The target is FMN-dependent NADH:quinone oxidoreductase from Dechloromonas aromatica.

Target sequence: MKILQINASARSAGANSTRLADTVTARLLARNPNAVVELRDLASHPHPVLDEPALGALFTPADQRTAEQSARVALDDALIAQVQSVDAIVLGVPMYNFGVPVQLKTWIDAIARAGVTFHYTEKGPEGLLKGKKVYVALARGGLYRDTPADSQVPYLKSVLGFLGMTDVEFIYAEGLAMGAESASKAFAEAEAQIEELIA

Starting minibinder sequence: VFFFFLSSSARRRIGRRYFAHRRRFYRLLRRRRRRRARGEDDVDGDGDDLLPRMADRAAGFSDADADRLFDLYFARYFAF

Modelled complex:
């Protein structure tokens, strides 16, 4: 079993979403002792944004690219290959302004490649990242689960599903900015969620 | 609560648009390739229409690169 953990927090250390993702990965390892884990910390190793030069590189045939264009596409290609190679993905996702961190959005933009990670059929778009289990570890200062204020979960379901990743589990640690007792309780409840999801 | 993918009808509409635009793109591409083979690289009369401009750009590409160009443009400009 190969596991990819993506830490989407802007903080390399002390991030609640990273702590929660580490707990998910530790549980997966305990239940799958031969598993291999790859880690991508988007705070210390961000992926470049999808901007006009990046689109230009993608639109240029490989044999006509400049060295700079080839280098940019190679970064995206390596990320796609990494995602294609794994059986499970663990996403540590904090809530920034009701959304996902920009570093996670750039990761998503890089892996969404027409003809590679999704394609078009007569029935519509079809995702090609199949047979993957996704665990999304959501850390939030307030309480948003199952309310209209939770813009993250619908977005992640939509974009992951579009890419073919339809087996998605969400783990919640909420109320983390509502005092030490609330935070302690939130992590204890999240650990119980993890033990139920990963028996 | 939102769905994690588009509705079935919205997805089917995107599929129909994709193949309609793809058929038109490849018709234009074949015309441009024939003109290019005859030394006639300029295409008059297409103006700002995106599909003819894409076909012009792709006229010198391999089939695989033309496929990639079309898919990238469709995903960005036509899918939604």
């Amino acid at each position: 079993m190969k596991i990819l953990q993506i830490n989407a927090s802007a903080r390399s250390a002390g991030a609640n979403s990273t702590r929660l993702a580490d707990t998910v990965t530790a549980r997966l390892l305990a239940r799958n002792p031969n598993a291999v884990v790859e880690l991508r910390d988007l705070a210390s190793h961000p992926h470049p944004v999808l901007d006009e030069p990046a689109l230009g590189a993608l639109f240029t045939p490989a044999d006509q690219r400049t060295a700079e264009q080839s280098a940019r596409v190679a970064l995206d290609d390596a990320l796609i290959a990494q995602v294609q190679s794994v059986d499970a993905i663990v996403l540590g996702v904090p809530m920034y302004n009701f959304g996902v961190p920009v570093q996670l959005k750039t990761w998503i933009d890089a892996i969404a490649r027409a003809g590679v990670t999704f394609h078009y059929t007569e029935k519509g778009p079809e995702g090609l990242l199949k047979g993957k289990k996704v665990y999304v570890a959501l850390a939030r200062g307030g309480l948003y689960r199952d309310t209209p204020a939770d813009s993250q979960v619908p977005y992640l379901k939509s974009v992951l599903g579009f890419l073919g990743m339809t087996d998605v589990e969400f783990i919640y640690a909420e109320g983390l900015a509502m005092g030490a007792e609330s935070a302690s309780k939130a992590f204890a409840e999240a650990e119980a969620q993890i033990e139920e999801l990963i028996a | 609560v939102f769905f994690f993918f588009l509705s079935s009808s919205a997805r089917r509409r995107i599929g129909r648009r994709y193949f309609a635009h793809r058929r038109r793109f490849y018709r234009l591409l074949r015309r441009r390739r024939r003109r290019r083979a005859r030394g006639e690289d300029d295409v008059d009369g297409d103006g700002d229409d995106l599909l003819p401009r894409m076909a012009d750009r792709a006229a010198g590409f391999s089939d695989a690169d033309a496929d990639r160009l079309f898919d990238l443009y469709f995903a960005r400009y036509f899918a939604f």

Nothing here was measured; every structure and outcome is a prediction.

Problem: What does F3P+R11G+F61W do to the starting binder?

Solution: It is predicted to boost binding slightly and becomes the running best. The starting binder cannot be placed reliably on the target. Now Gly11, in helix 1, forms a backbone-to-backbone hydrogen bond with target Gly124. In the binder's loops, Trp61 rests against target Pro61 and Pro3 grazes target Thr166. Any of these could help settle the pose.

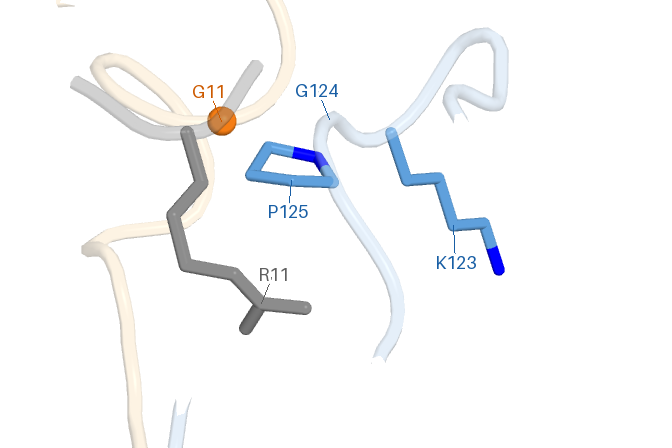
R11G beside target Lys123, Gly124 and Pro125, with the old side chain gray, the new orange and target residues blue. Only one of the repeated predictions is pictured each time, with dashes for its possible hydrogen bonds; the text counts only contacts that most of the models share.

Problem: How does the running best respond to F2Q+F19K?

Solution: A slight boost in binding is predicted, and both mutations are kept. Binder loop residue Phe2 lay against target Lys157 and shared a backbone hydrogen bond with target Thr166, which Gln2 only brushes. In helix 1, Lys19 keeps target Glu122 but loses Thr121. Opposite charges may help, as may new contacts from binder Phe5 and Tyr18 to target Pro125 and Thr121, respectively.

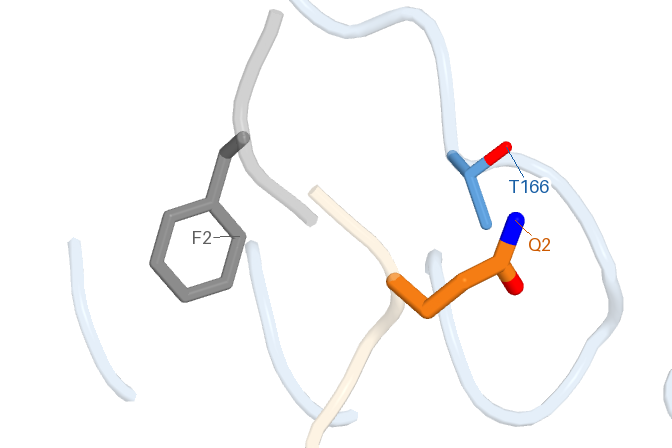
F2Q near target Thr166, with the old binder overlaid on the new pose.

Problem: What happens with F5W alone?

Solution: Predicted binding holds level, so the running best stands. Like phenylalanine, this loop tryptophan contacts target Pro125 and Phe162, and it adds a hydrogen bond to the backbone of target Ser158. Helix 3 loses contacts with target Leu58 and Phe59, perhaps cancelling the gain.

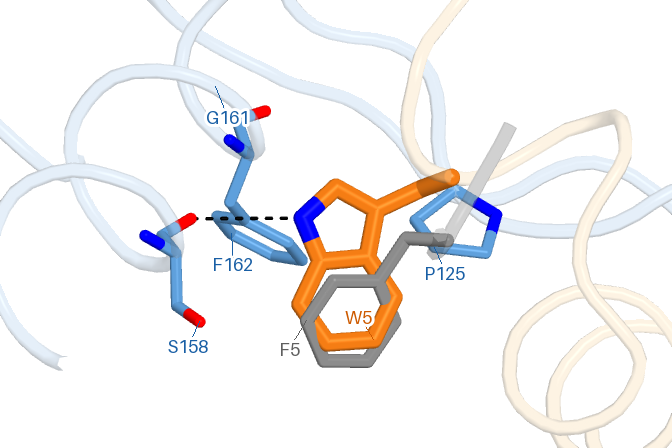
F5W with target Pro125, Ser158, Gly161 and Phe162.

Problem: And in the combination F5W+D42A+R76L?

Solution: This mutant is predicted to boost binding slightly and is carried forward. Binder Trp5 keeps phenylalanine's partners, and loop position 42 has no stable target contact. In helix 3, Arg76 touched target Leu55, whereas Leu76 also reaches target Phe59. Leucine plausibly suits these nonpolar neighbours better than a charged residue, though its effect is not isolated.

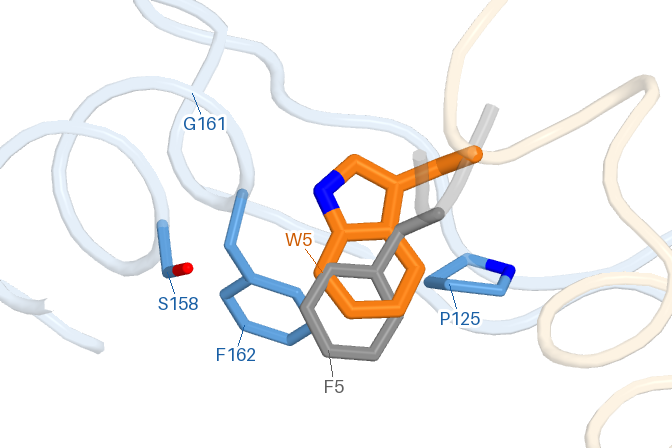
F5W among target Pro125, Ser158, Gly161 and Phe162.

Problem: What follows from Q2I+G15R?

Solution: The pair is predicted to diminish binding greatly and is discarded. Binder loop residue Gln2 had no stable partner, while Gly15 in helix 1 skimmed target Thr121 through Gly124. The mutant can no longer be placed reliably, so contacts cannot show which mutation is responsible.

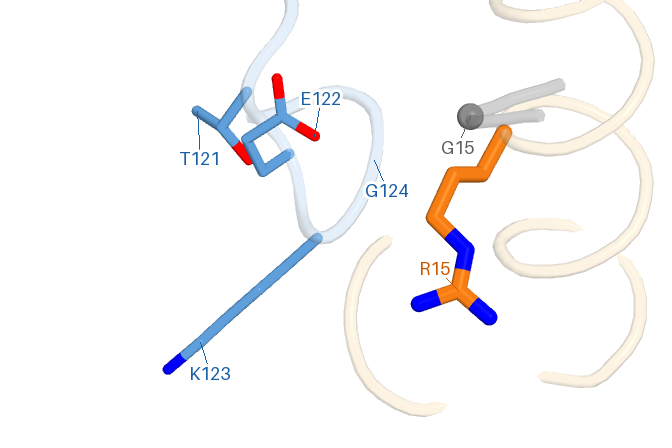
G15R with target Thr121, Glu122, Lys123 and Gly124.

Problem: How does V1S+L6A+S8P fare?

Solution: Expected binding is about the same, and the mutant is set aside. In the binder's opening loop, Ser1 and Ala6 give up faint contacts with target Thr166 and Lys123 through Glu126, while position 8 remains unengaged. Binder Trp5 trades target Pro125 for Ser158 and Gly161. Those faint contacts appear dispensable.

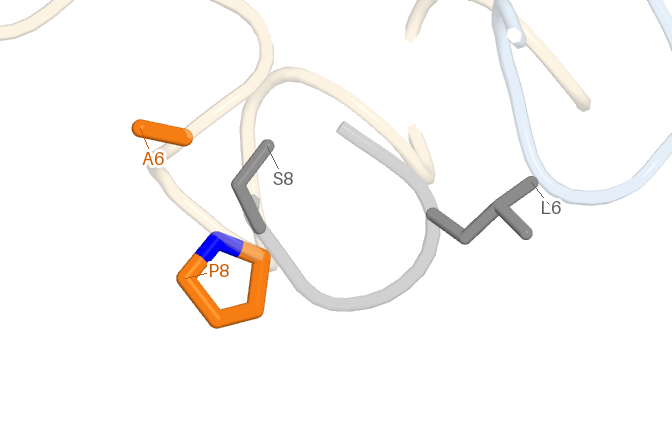
L6A+S8P, with the old binder overlaid on the new pose.

Problem: What does V1Q+Q2D+F80P do at the binder's ends?

Solution: It leaves predicted binding essentially unchanged and is not kept. Binder position 1 still grazes target Thr166, and position 2 stays free. Pro80 loses the aromatic contact Phe80 made with target Phe162, suggesting that this pairing is not essential.

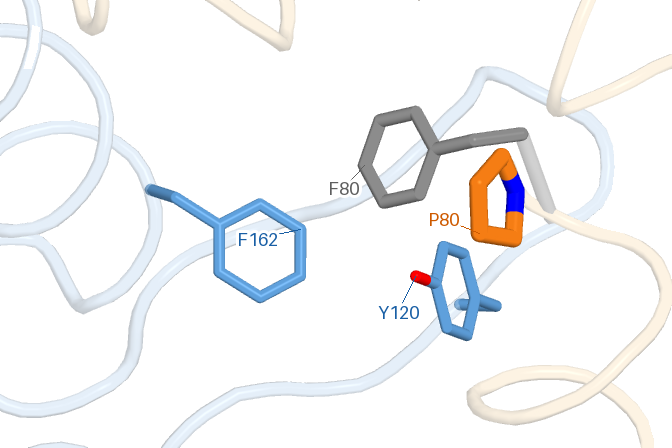
F80P with target Tyr120 and Phe162.

Problem: What is the effect of S9R+K19F+L69Y?

Solution: These mutations are predicted to boost binding slightly and join the running best. In helix 1, Arg9 finds no stable partner, and the restored Phe19 covers target Thr121 as well as Glu122. In helix 3, Tyr69 replaces leucine against target Phe59, offering ring-to-ring contact. Binder Ser7 also gains a backbone hydrogen bond with target Lys123. Broader aromatic surfaces may help, but no single mutation can take credit.

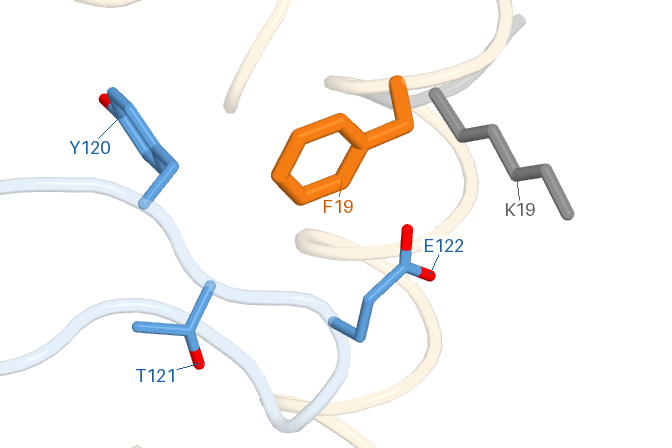
K19F with target Tyr120, Thr121 and Glu122.

Problem: What comes of Y73F in helix 3?

Solution: A clear boost in binding is predicted, and Phe73 stays. Both rings contact target Phe59, so dropping the polar hydroxyl probably suits this hydrophobic patch. Binder Arg68 also moves away from the similarly charged target Arg65, which may ease repulsion in this model.

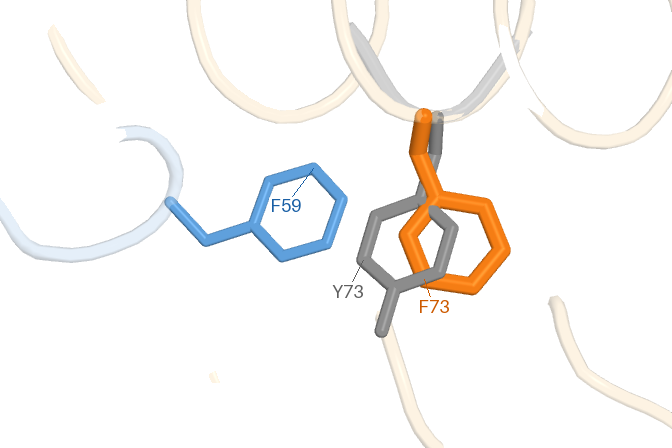
Y73F beside target Phe59.

Problem: How about L72I+A75M in the same helix?

Solution: Together they are predicted to diminish binding sharply, and neither is kept. Binder Ile72 retains target Leu58 and Phe59, while Met75 keeps target Phe118 and adds Ala114. These contacts do not explain the drop. Isoleucine's branching near the backbone or methionine's bulk might strain the helix's fit.

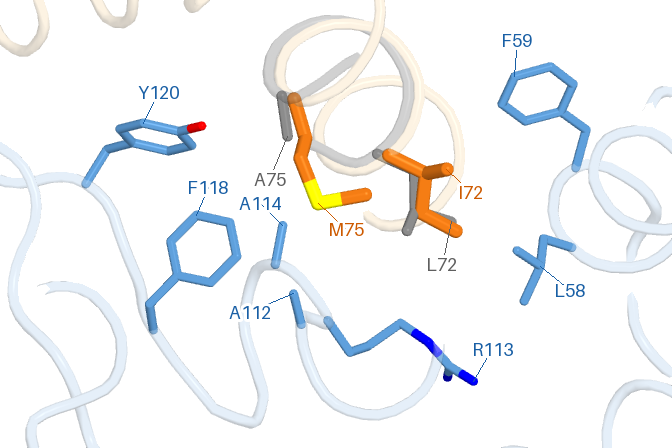
L72I+A75M with target Leu58, Phe59, Ala114 and Phe118.

Problem: Where does D41S+Y69L+F80P lead?

Solution: It is predicted to diminish binding, so the running best stands. Binder loop position 41 stays unengaged, and Leu69 still meets target Phe59. However, binder Phe73 loses that same ring, and Pro80 loses target Phe162. Since an earlier mutant tolerated F80P, looser packing around target Phe59 is a plausible cause.

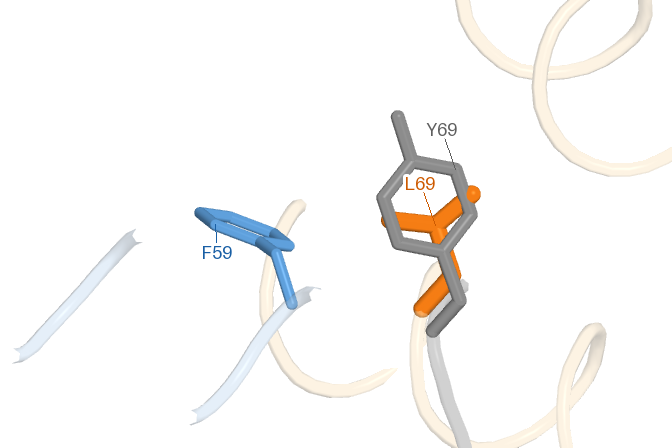
Y69L beside target Phe59.

Problem: What does Y26R do in helix 1?

Solution: It is predicted to boost binding slightly and is adopted. Neither residue has a stable target contact, so the effect is presumably indirect. Elsewhere, binder Arg57 settles against target Phe59, binder Trp61 hydrogen-bonds to target Gln64, and binder Arg68 bonds to the backbone of target Leu58.

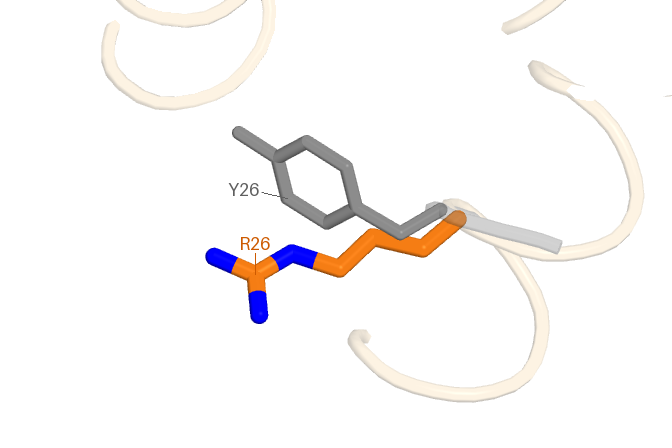
A close-up of Y26R.

Problem: How does G15K compare with the running best?

Solution: Modelled binding hardly moves, and glycine remains. In helix 1, Lys15 turns glancing contacts into packing along target Glu122 through Gly124, with a hydrogen bond to the Glu122 backbone. Perhaps offsetting this, binder Ser7 loses its bond to target Lys123 and binder Leu72 leaves target Leu58. A long side chain evidently fits here, so size alone is unlikely to explain the Q2I+G15R result.

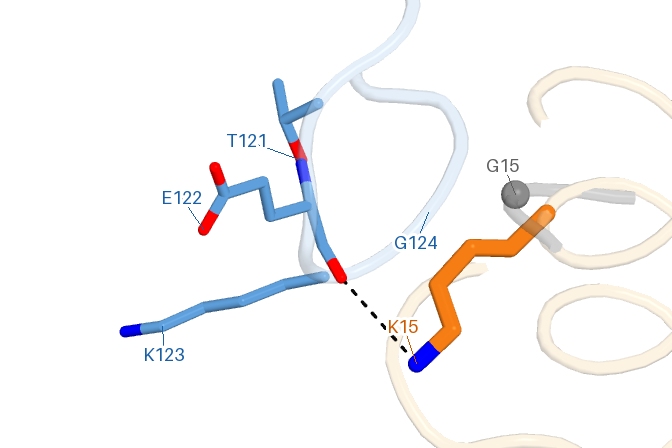
G15K with target Thr121, Glu122, Lys123 and Gly124.

Problem: What happens with F4Q+G11E?

Solution: No real change in binding is predicted, and the pair is left behind. Binder loop residue Gln4 loses phenylalanine's contact with target Ser158, while Glu11 in helix 1 only skims target Lys123 through Pro125, as glycine did. Binder Trp5 exchanges its hydrogen bond for contacts with target Pro125 and Gly161, so gains and losses may balance.

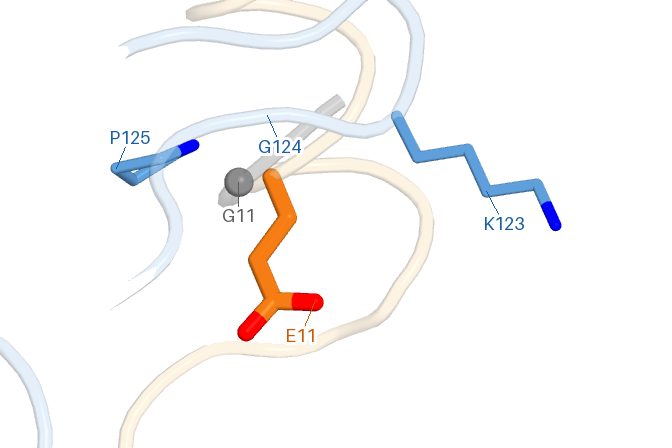
G11E with target Lys123, Gly124 and Pro125.

Problem: What is the effect of F4Y+R68Y+F74W?

Solution: This mutant is predicted to diminish binding greatly and is rejected. In helix 3, Arg68 hydrogen-bonded to the backbone of target Leu58, Phe59 and Thr60; Tyr68 keeps only the Leu58 bond. Binder Trp74 still meets target Tyr120, but in the opening loop Tyr4 loses target Ser158, and Trp5 loses target Ser158 and Phe162. A hydroxyl cannot replace arginine's spread of hydrogen-bond donors, which may matter, although the other mutations could share the blame.

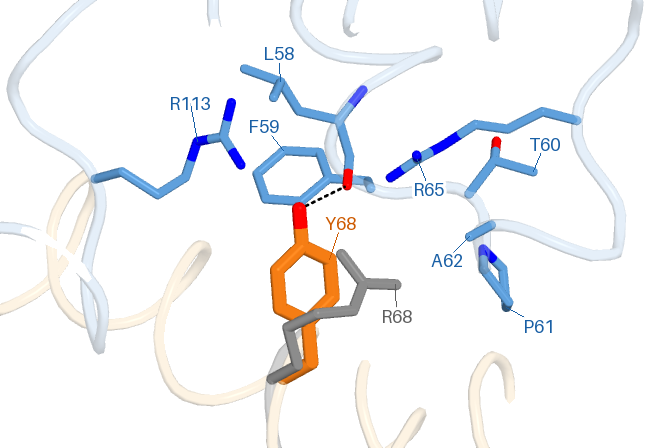
R68Y with target Leu58, Phe59, Thr60 and Arg65.

The overall best is the running best after Y26R, carrying F2Q+F3P+F5W+S9R+R11G+Y26R+D42A+F61W+L69Y+Y73F+R76L. Together these mutations are predicted to boost binding greatly over the start, with moderate confidence in the modelled interface.

Final sequence: VQPFWLSSRAGRRIGRRYFAHRRRFRRLLRRRRRRRARGEDAVDGDGDDLLPRMADRAAGWSDADADRYFDLFFALYFAF

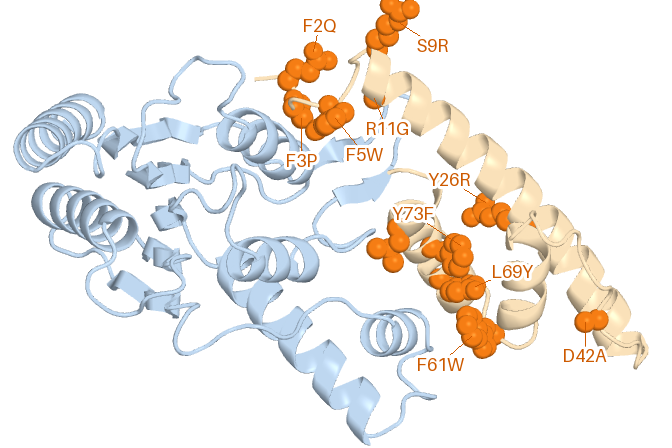
The final complex, with the target pale blue, the binder pale orange and side chains that differ from the start as orange spheres.

The predictions favor a hydrophobic face on helix 3 around target Phe59, Leu55 and Leu58: binder Tyr69, Leu72, Phe73 and Leu76. The clearest single preference is phenylalanine over tyrosine at 73. Alongside, binder Phe74 and the small Ala75 meet target Tyr120 and Phe118, respectively. Binder Trp61 covers target Pro61, and binder Arg68 bonds to the target backbone despite again lying near target Arg65.

Elsewhere, the favored design uses an aromatic residue at binder position 5 against target Phe162 and a backbone bond from binder Ser7 to target Lys123. Binder Ile14, Tyr18 and Phe19 lay largely nonpolar surfaces along target Tyr120 through Pro125.

The combinations to avoid, by these predictions, are Q2I+G15R, L72I+A75M, F4Y+R68Y+F74W and, less severely, D41S+Y69L+F80P. Most alter the contact face of helix 3, where an added contact is no guarantee of better predicted binding.